The target is bacterioferritin-associated ferredoxin from Thiothrix, a small protein of a family that carries an iron-sulfur cluster. The binder is a 91-residue minibinder.

Target sequence: MYVCVCNAVTDKAIQQAVQQGHDSFEAIQGELSVGTCCGRCKPFACELIDQCLEKRSASHACCYAEACA

Starting binder sequence: SNNIRMIDTMAYHIARAKSEKTVERLREMARDNIEYLRNSDVSRREGRRLIRILNRAIRRVRRERRVSRRIKRGAIRIARDFIRVVKEIIN

Modelled complex:
């Protein structure tokens, strides 16, 4: 599904970036431009990144909220 | 929830669509997002919240004075398609 309308970023694109080793909102924003236009999708993108990081690690700690704050 | 976030973002852009090109982009994105919604587990309470968000967007489209009736009709149809799917899920 589409998460960022302005830059046409999907949840699959975010998942792929996390699986490729990107582990912060800033890294994924730099890769995909998510949340760089209107900002409306930023909270949604942050939540999806957290979800993807939890799935990648299975035992991993929570998201580093610094970039999402 | 993911559905509330997704619908909030779509409704924001639907309410502010000002060109045929924007409406067509939103329609294409809505096809994918409706499929996601159909595969979601949506409670009656969550569904009512989603419908309220979409109805608010429709009202905002209707109040817009500098957008053609054709563009408004296209935007409203997208919002109504989401509402139809939510109603199917929660019945």
């Amino acid at each position: 599904m589409y998460v960022c309308v302005c830059n046409a970023v999907t949840d699959k694109a975010i998942q792929q970036a996390v699986q490729q080793g990107h582990d912060s909102f800033e890294a994924i924003q730099g890769e995909l431009s998510v949340g760089t236009c209107c900002g409306r999708c930023k909270p949604f993108a942050c939540e999806l990144i957290d979800q993807c990081l939890e799935k990648r690690s299975a035992s991993h700690a929570c998201c580093y909220a610094e970039a999402c704050a | 929830s993911n559905n509330i976030r997704m619908i909030d973002t779509m409704a924001y852009h639907i309410a502010r669509a000002k060109s045929e090109k924007t409406v067509e982009r939103l329609r294409e994105m809505a096809r994918d997002n409706i499929e996601y919604l159909r595969n979601s587990d949506v409670s009656r309470r969550e569904g009512r919240r989603l419908i309220r968000i979409l109805n608010r967007a429709i009202r905002r489209v209707r109040r817009e004075r500098r957008v053609s009736r054709r563009i408004k009709r296209g935007a409203i149809r997208i919002a109504r398609d989401f509402i139809r799917v939510v109603k199917e899920i929660i019945n």

The site on the target combines loop residues (M1, Y2, V3, V5, C6, A8, C38 and R40) with helical ones (D11, C41, F44, E47, L48 and Q51). At the start, the binder's first helix lies against the target's F44 and its charged neighbors R40 and E47, while the second helix covers the target's N-terminal stretch. All structures and outcomes here are computed predictions, and none has been tested experimentally. Each candidate is made from, and compared with, the best design so far, called the template.

D8E in the binder is expected to leave affinity for the target intact. D8, in the first helix, forms a salt bridge with the target's R40. Glutamate keeps the charge but is one carbon longer and makes no steady contact, which suggests that this particular bridge is dispensable. The template keeps D8.

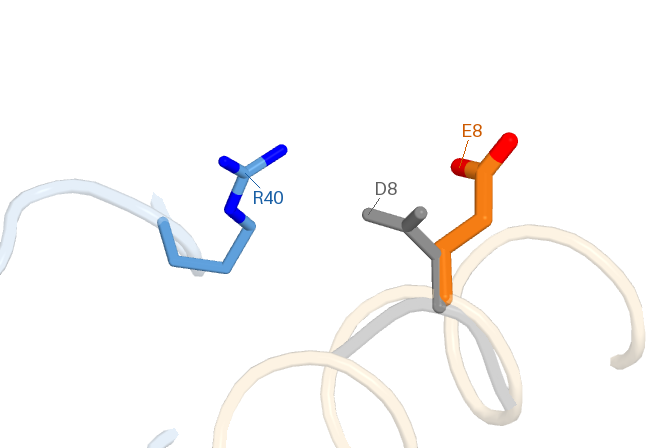
D8E beside the target's R40, with the old side chain gray, the new one orange and target residues blue. Each close-up shows one of several predicted models, with close polar atoms joined by dashes; the discussion ignores those that don't recur across predictions.

For the H13P variant, we'd expect binding to be weaker than the template's. Both histidine and proline rest against the target's V5, so the contacts do not explain the drop. Proline lacks the backbone NH needed for helical hydrogen bonding and probably distorts the first helix. H13 stays.

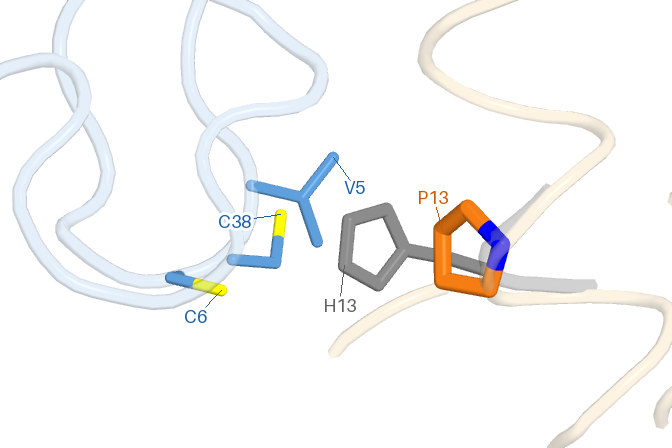
H13P with the target's V5, C6 and C38.

In terms of predicted binding, R5L is an improvement over the template. R5, in the first helix, lies against the target's F44 and E47 and forms a salt bridge with E47. Leucine gives up the bridge but still touches both residues, and the binder's T9 now meets the target's C41. A compact hydrophobic side chain probably suits the phenyl ring of F44 better than a long, charged one, and may let the helix settle more snugly. The R5L design becomes the template.

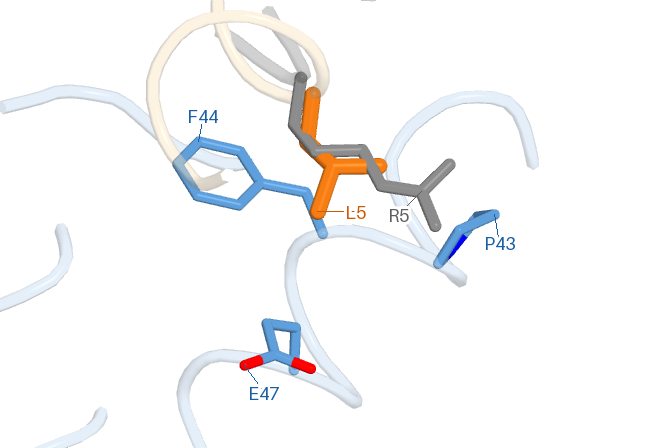
R5L with the target's P43, F44 and E47.

I34K in the binder is expected to leave affinity essentially unchanged. Position 34 is in the second helix, but neither isoleucine nor lysine makes steady contact with the target, which may be why so large a chemical change matters so little. The replacement is not carried forward.

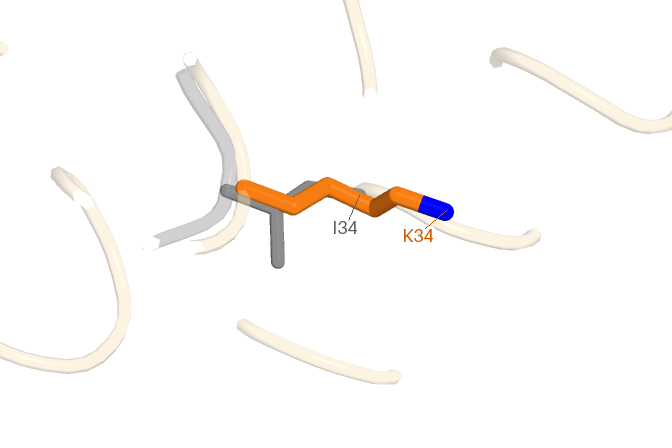
I34K, with no target residue near enough to draw.

For the K21A variant, we'd expect binding on par with the template's. This second-helix lysine has no lasting contact with the target, and neither does alanine, so trimming the side chain takes nothing from the interface. K21 is retained.

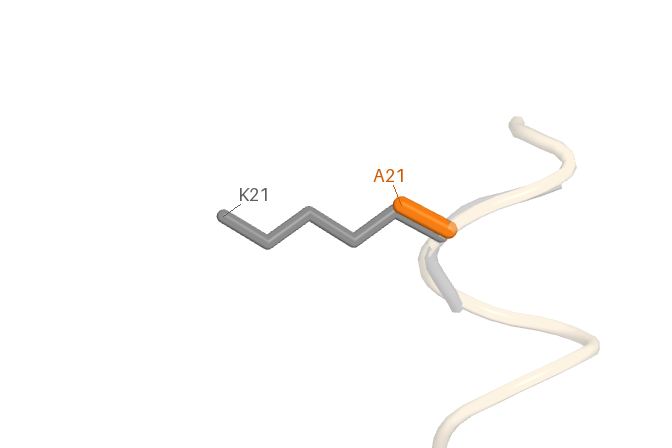
K21A, with no target residue within drawing range.

N33M is predicted to be a large step backward in binding. N33, in the second helix, sits against the target's M1 and Y2 and hydrogen-bonds to the backbone of Y2. Methionine keeps only the packing on Y2. The binder's D32 picks up contact with M1 and a hydrogen bond to the Y2 backbone, and its L5 reaches the target's P43, but these additions evidently do not compensate. The likely lesson is that this spot needs a small polar group, precisely placed against the target's main chain. N33 stays.

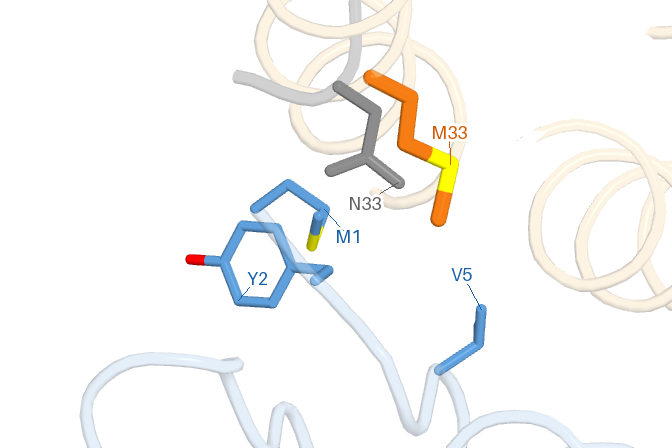
N33M with the target's M1, Y2 and V5.

T22Q in the binder is expected to preserve affinity for the target. Neither polar side chain at this second-helix position steadily touches the target. Elsewhere, the binder's M6 packs against the target's M1, as it did in the starting design, with no apparent benefit. The template is unchanged.

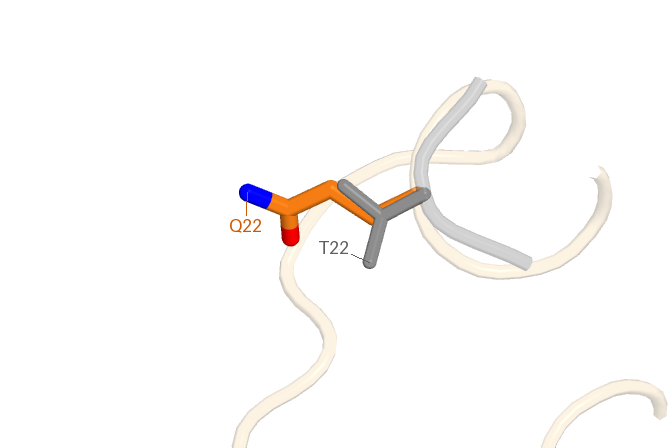
T22Q, with no target residue close enough to show.

For the L5I variant, we'd expect weaker binding than the template's. Leucine touches the target's F44 and E47, whereas isoleucine touches only F44. The binder also loses the hydrogen bond from N2 to the target's Q51 and the packing of T9 on the target's C41. These two side chains are isomers, so shape is the likely cause: isoleucine branches right next to the backbone and may shift how the helix sits. L5 is kept.

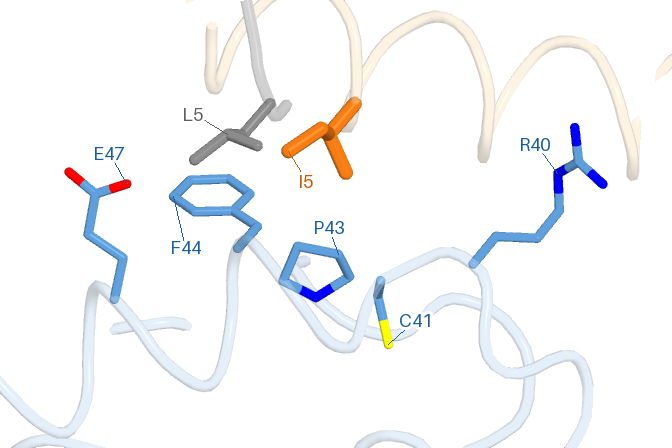
L5I with the target's R40, C41, P43, F44 and E47.

In predicted binding, D8F is a step down from the template. Phenylalanine only grazes the target's R40, where aspartate forms a salt bridge, and contact between the binder's M6 and the target's M1 does not rescue it. Recall that D8E lost the bridge at no predicted cost. The trouble here is more plausibly the loss of negative charge near R40, or a bulky hydrophobic ring with little to pack against. D8 remains.

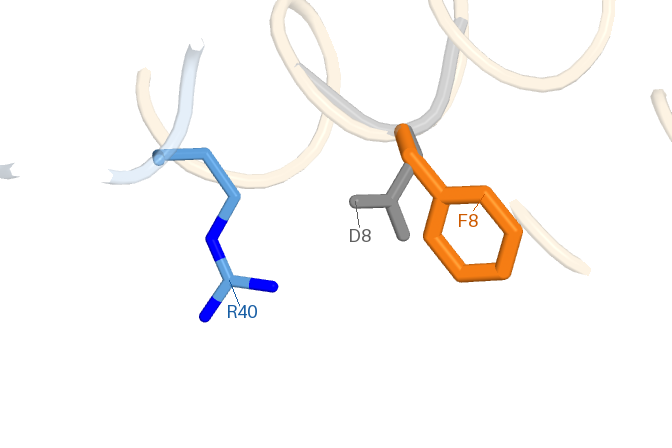
D8F beside the target's R40.

D32E in the binder is expected to leave affinity about where it is. Aspartate and glutamate both lie against the target's Y2 from the second helix. With charge and contact preserved, the extra carbon seems to be tolerated without adding anything. The template keeps D32.

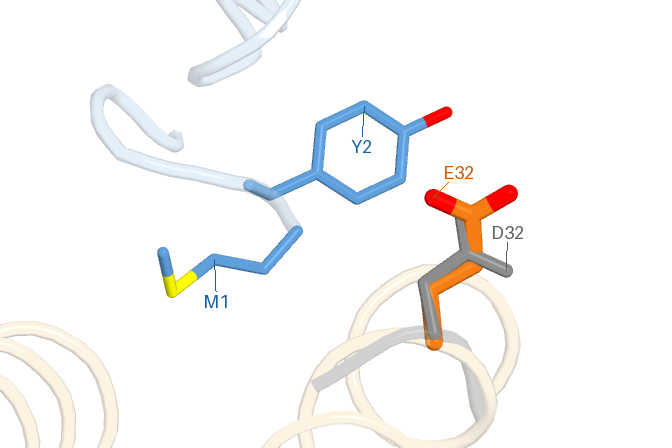
D32E with the target's M1 and Y2.

For the N33Y variant, we'd expect binding to be far weaker than the template's. Asparagine fits against the target's M1 and Y2 and bonds to the Y2 backbone. With tyrosine, the binder cannot be placed on the target with confidence, so there are no new contacts to interpret. Taken with N33M, this suggests that larger side chains cannot reproduce the amide's fit and hydrogen bond. N33 is retained.

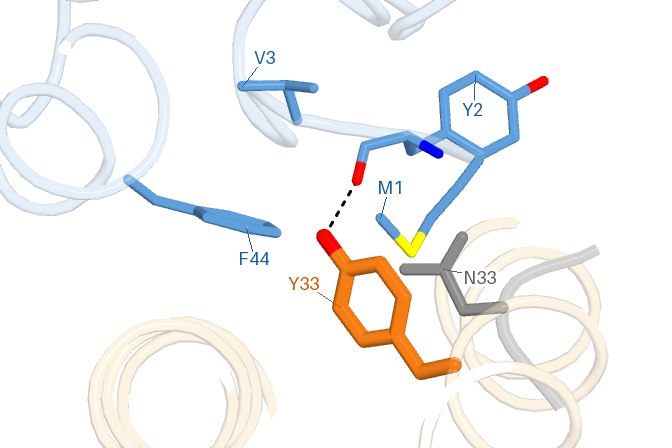
N33Y with the target's M1, Y2, V3 and F44.

T9V is a predicted gain in binding over the template. T9, in the first helix, touches the target's C41. Valine holds that contact and adds F44, while the binder's L26, in the second helix, comes to rest on the target's V5. Valine has nearly the shape of threonine, with a methyl in place of the hydroxyl, so the gain probably comes from putting a nonpolar group in nonpolar surroundings. This design, carrying R5L and T9V, becomes the template.

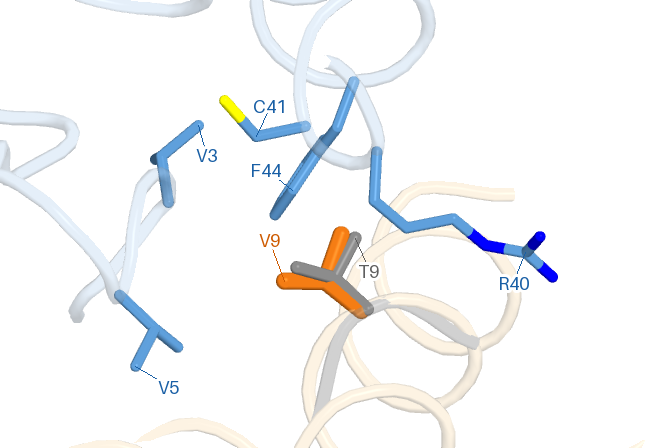
T9V with the target's V3, V5, R40, C41 and F44.

R49E in the binder is expected to make little difference to affinity. It reverses a charge in the third helix, where neither side chain steadily contacts the target. The binder's V9 loses its contact with the target's F44, hinting that this contact is not the whole reason valine helps. R49 stays.

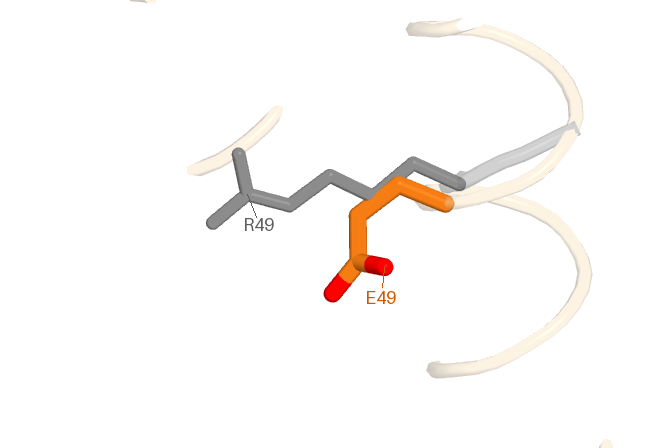
R49E, with no target residue near enough to draw.

For the L50A variant, we'd expect binding comparable to the template's. This third-helix position makes no steady contact with the target as either leucine or alanine. Removing a large hydrophobic side chain could affect the binder's own stability, but that is a separate question. L50 is kept.

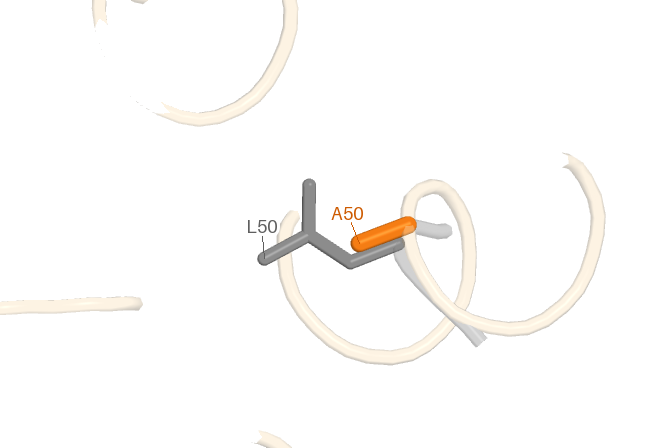
L50A, with no target residue within drawing range.

T22Q, now tried on the template containing V9, is neither a gain nor a loss in predicted binding. As before, neither threonine nor glutamine engages the target, and the replacement is not adopted.

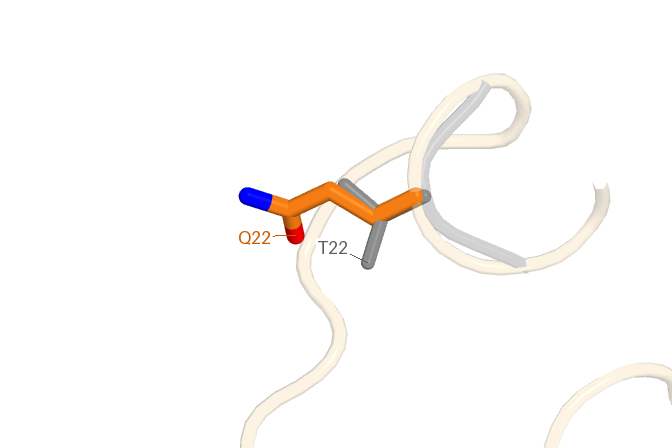
T22Q, with no target residue close enough to show.

N2F in the binder is expected to leave affinity for the target intact. N2, at the start of the first helix, touches the target's F44 and hydrogen-bonds to Q51. Phenylalanine gives up that bond and spreads across the target's M1, F44, E47, L48 and Q51. The added packing may simply offset the lost polar interaction, so a broader footprint need not mean tighter predicted binding. N2 stays.

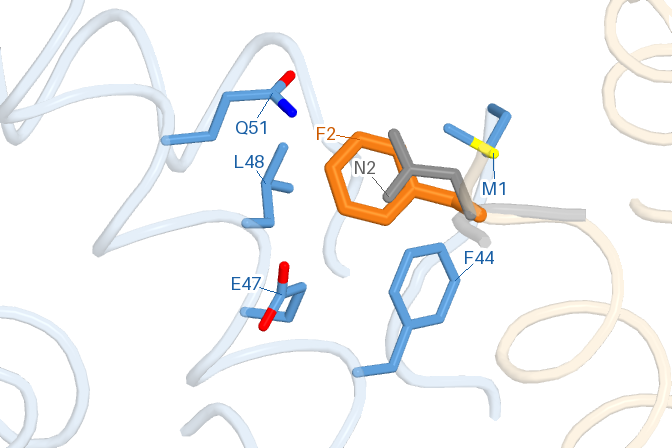
N2F with the target's M1, F44, E47, L48 and Q51.

The best design overall carries R5L and T9V. It is predicted to bind far better than the starting design, and its interface is modelled with confidence.

Final binder sequence: SNNILMIDVMAYHIARAKSEKTVERLREMARDNIEYLRNSDVSRREGRRLIRILNRAIRRVRRERRVSRRIKRGAIRIARDFIRVVKEIIN

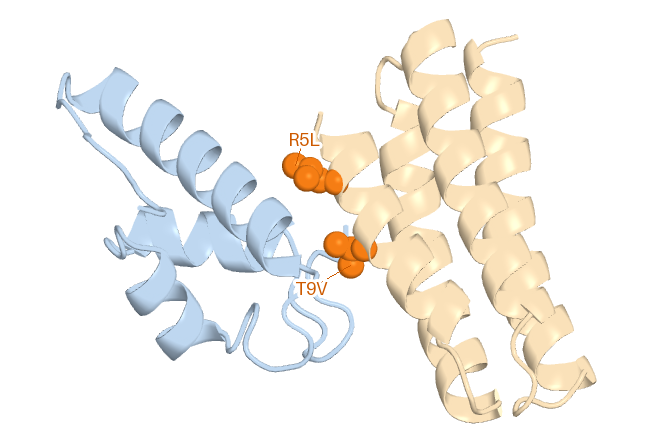
The final complex, with the target pale blue, the binder pale orange and the side chains that differ from the start as orange spheres.

For this target, the predictions favor well-fitted hydrophobic side chains on the binder's first helix, facing the target's F44 and C41. Binder position 5 does best with leucine, ahead of arginine or isoleucine, and position 9 prefers valine to threonine. On the second helix, they strongly favor asparagine at position 33, hydrogen-bonded to the backbone of the target's Y2.

Around these positions, the binder's M6, L26, M29 and Y36 cover the target's N-terminal residues, and its Y12 lies against the target's C38 and R40, although none of the five is varied here. Binder positions 8 and 32 accept either acidic residue, and position 2 accepts asparagine or phenylalanine. The replacements tried away from the interface, at 21, 22, 34, 49 and 50, offer no predicted gain. The predictions argue against proline at position 13, phenylalanine at position 8 and, above all, a larger side chain such as methionine or tyrosine at position 33.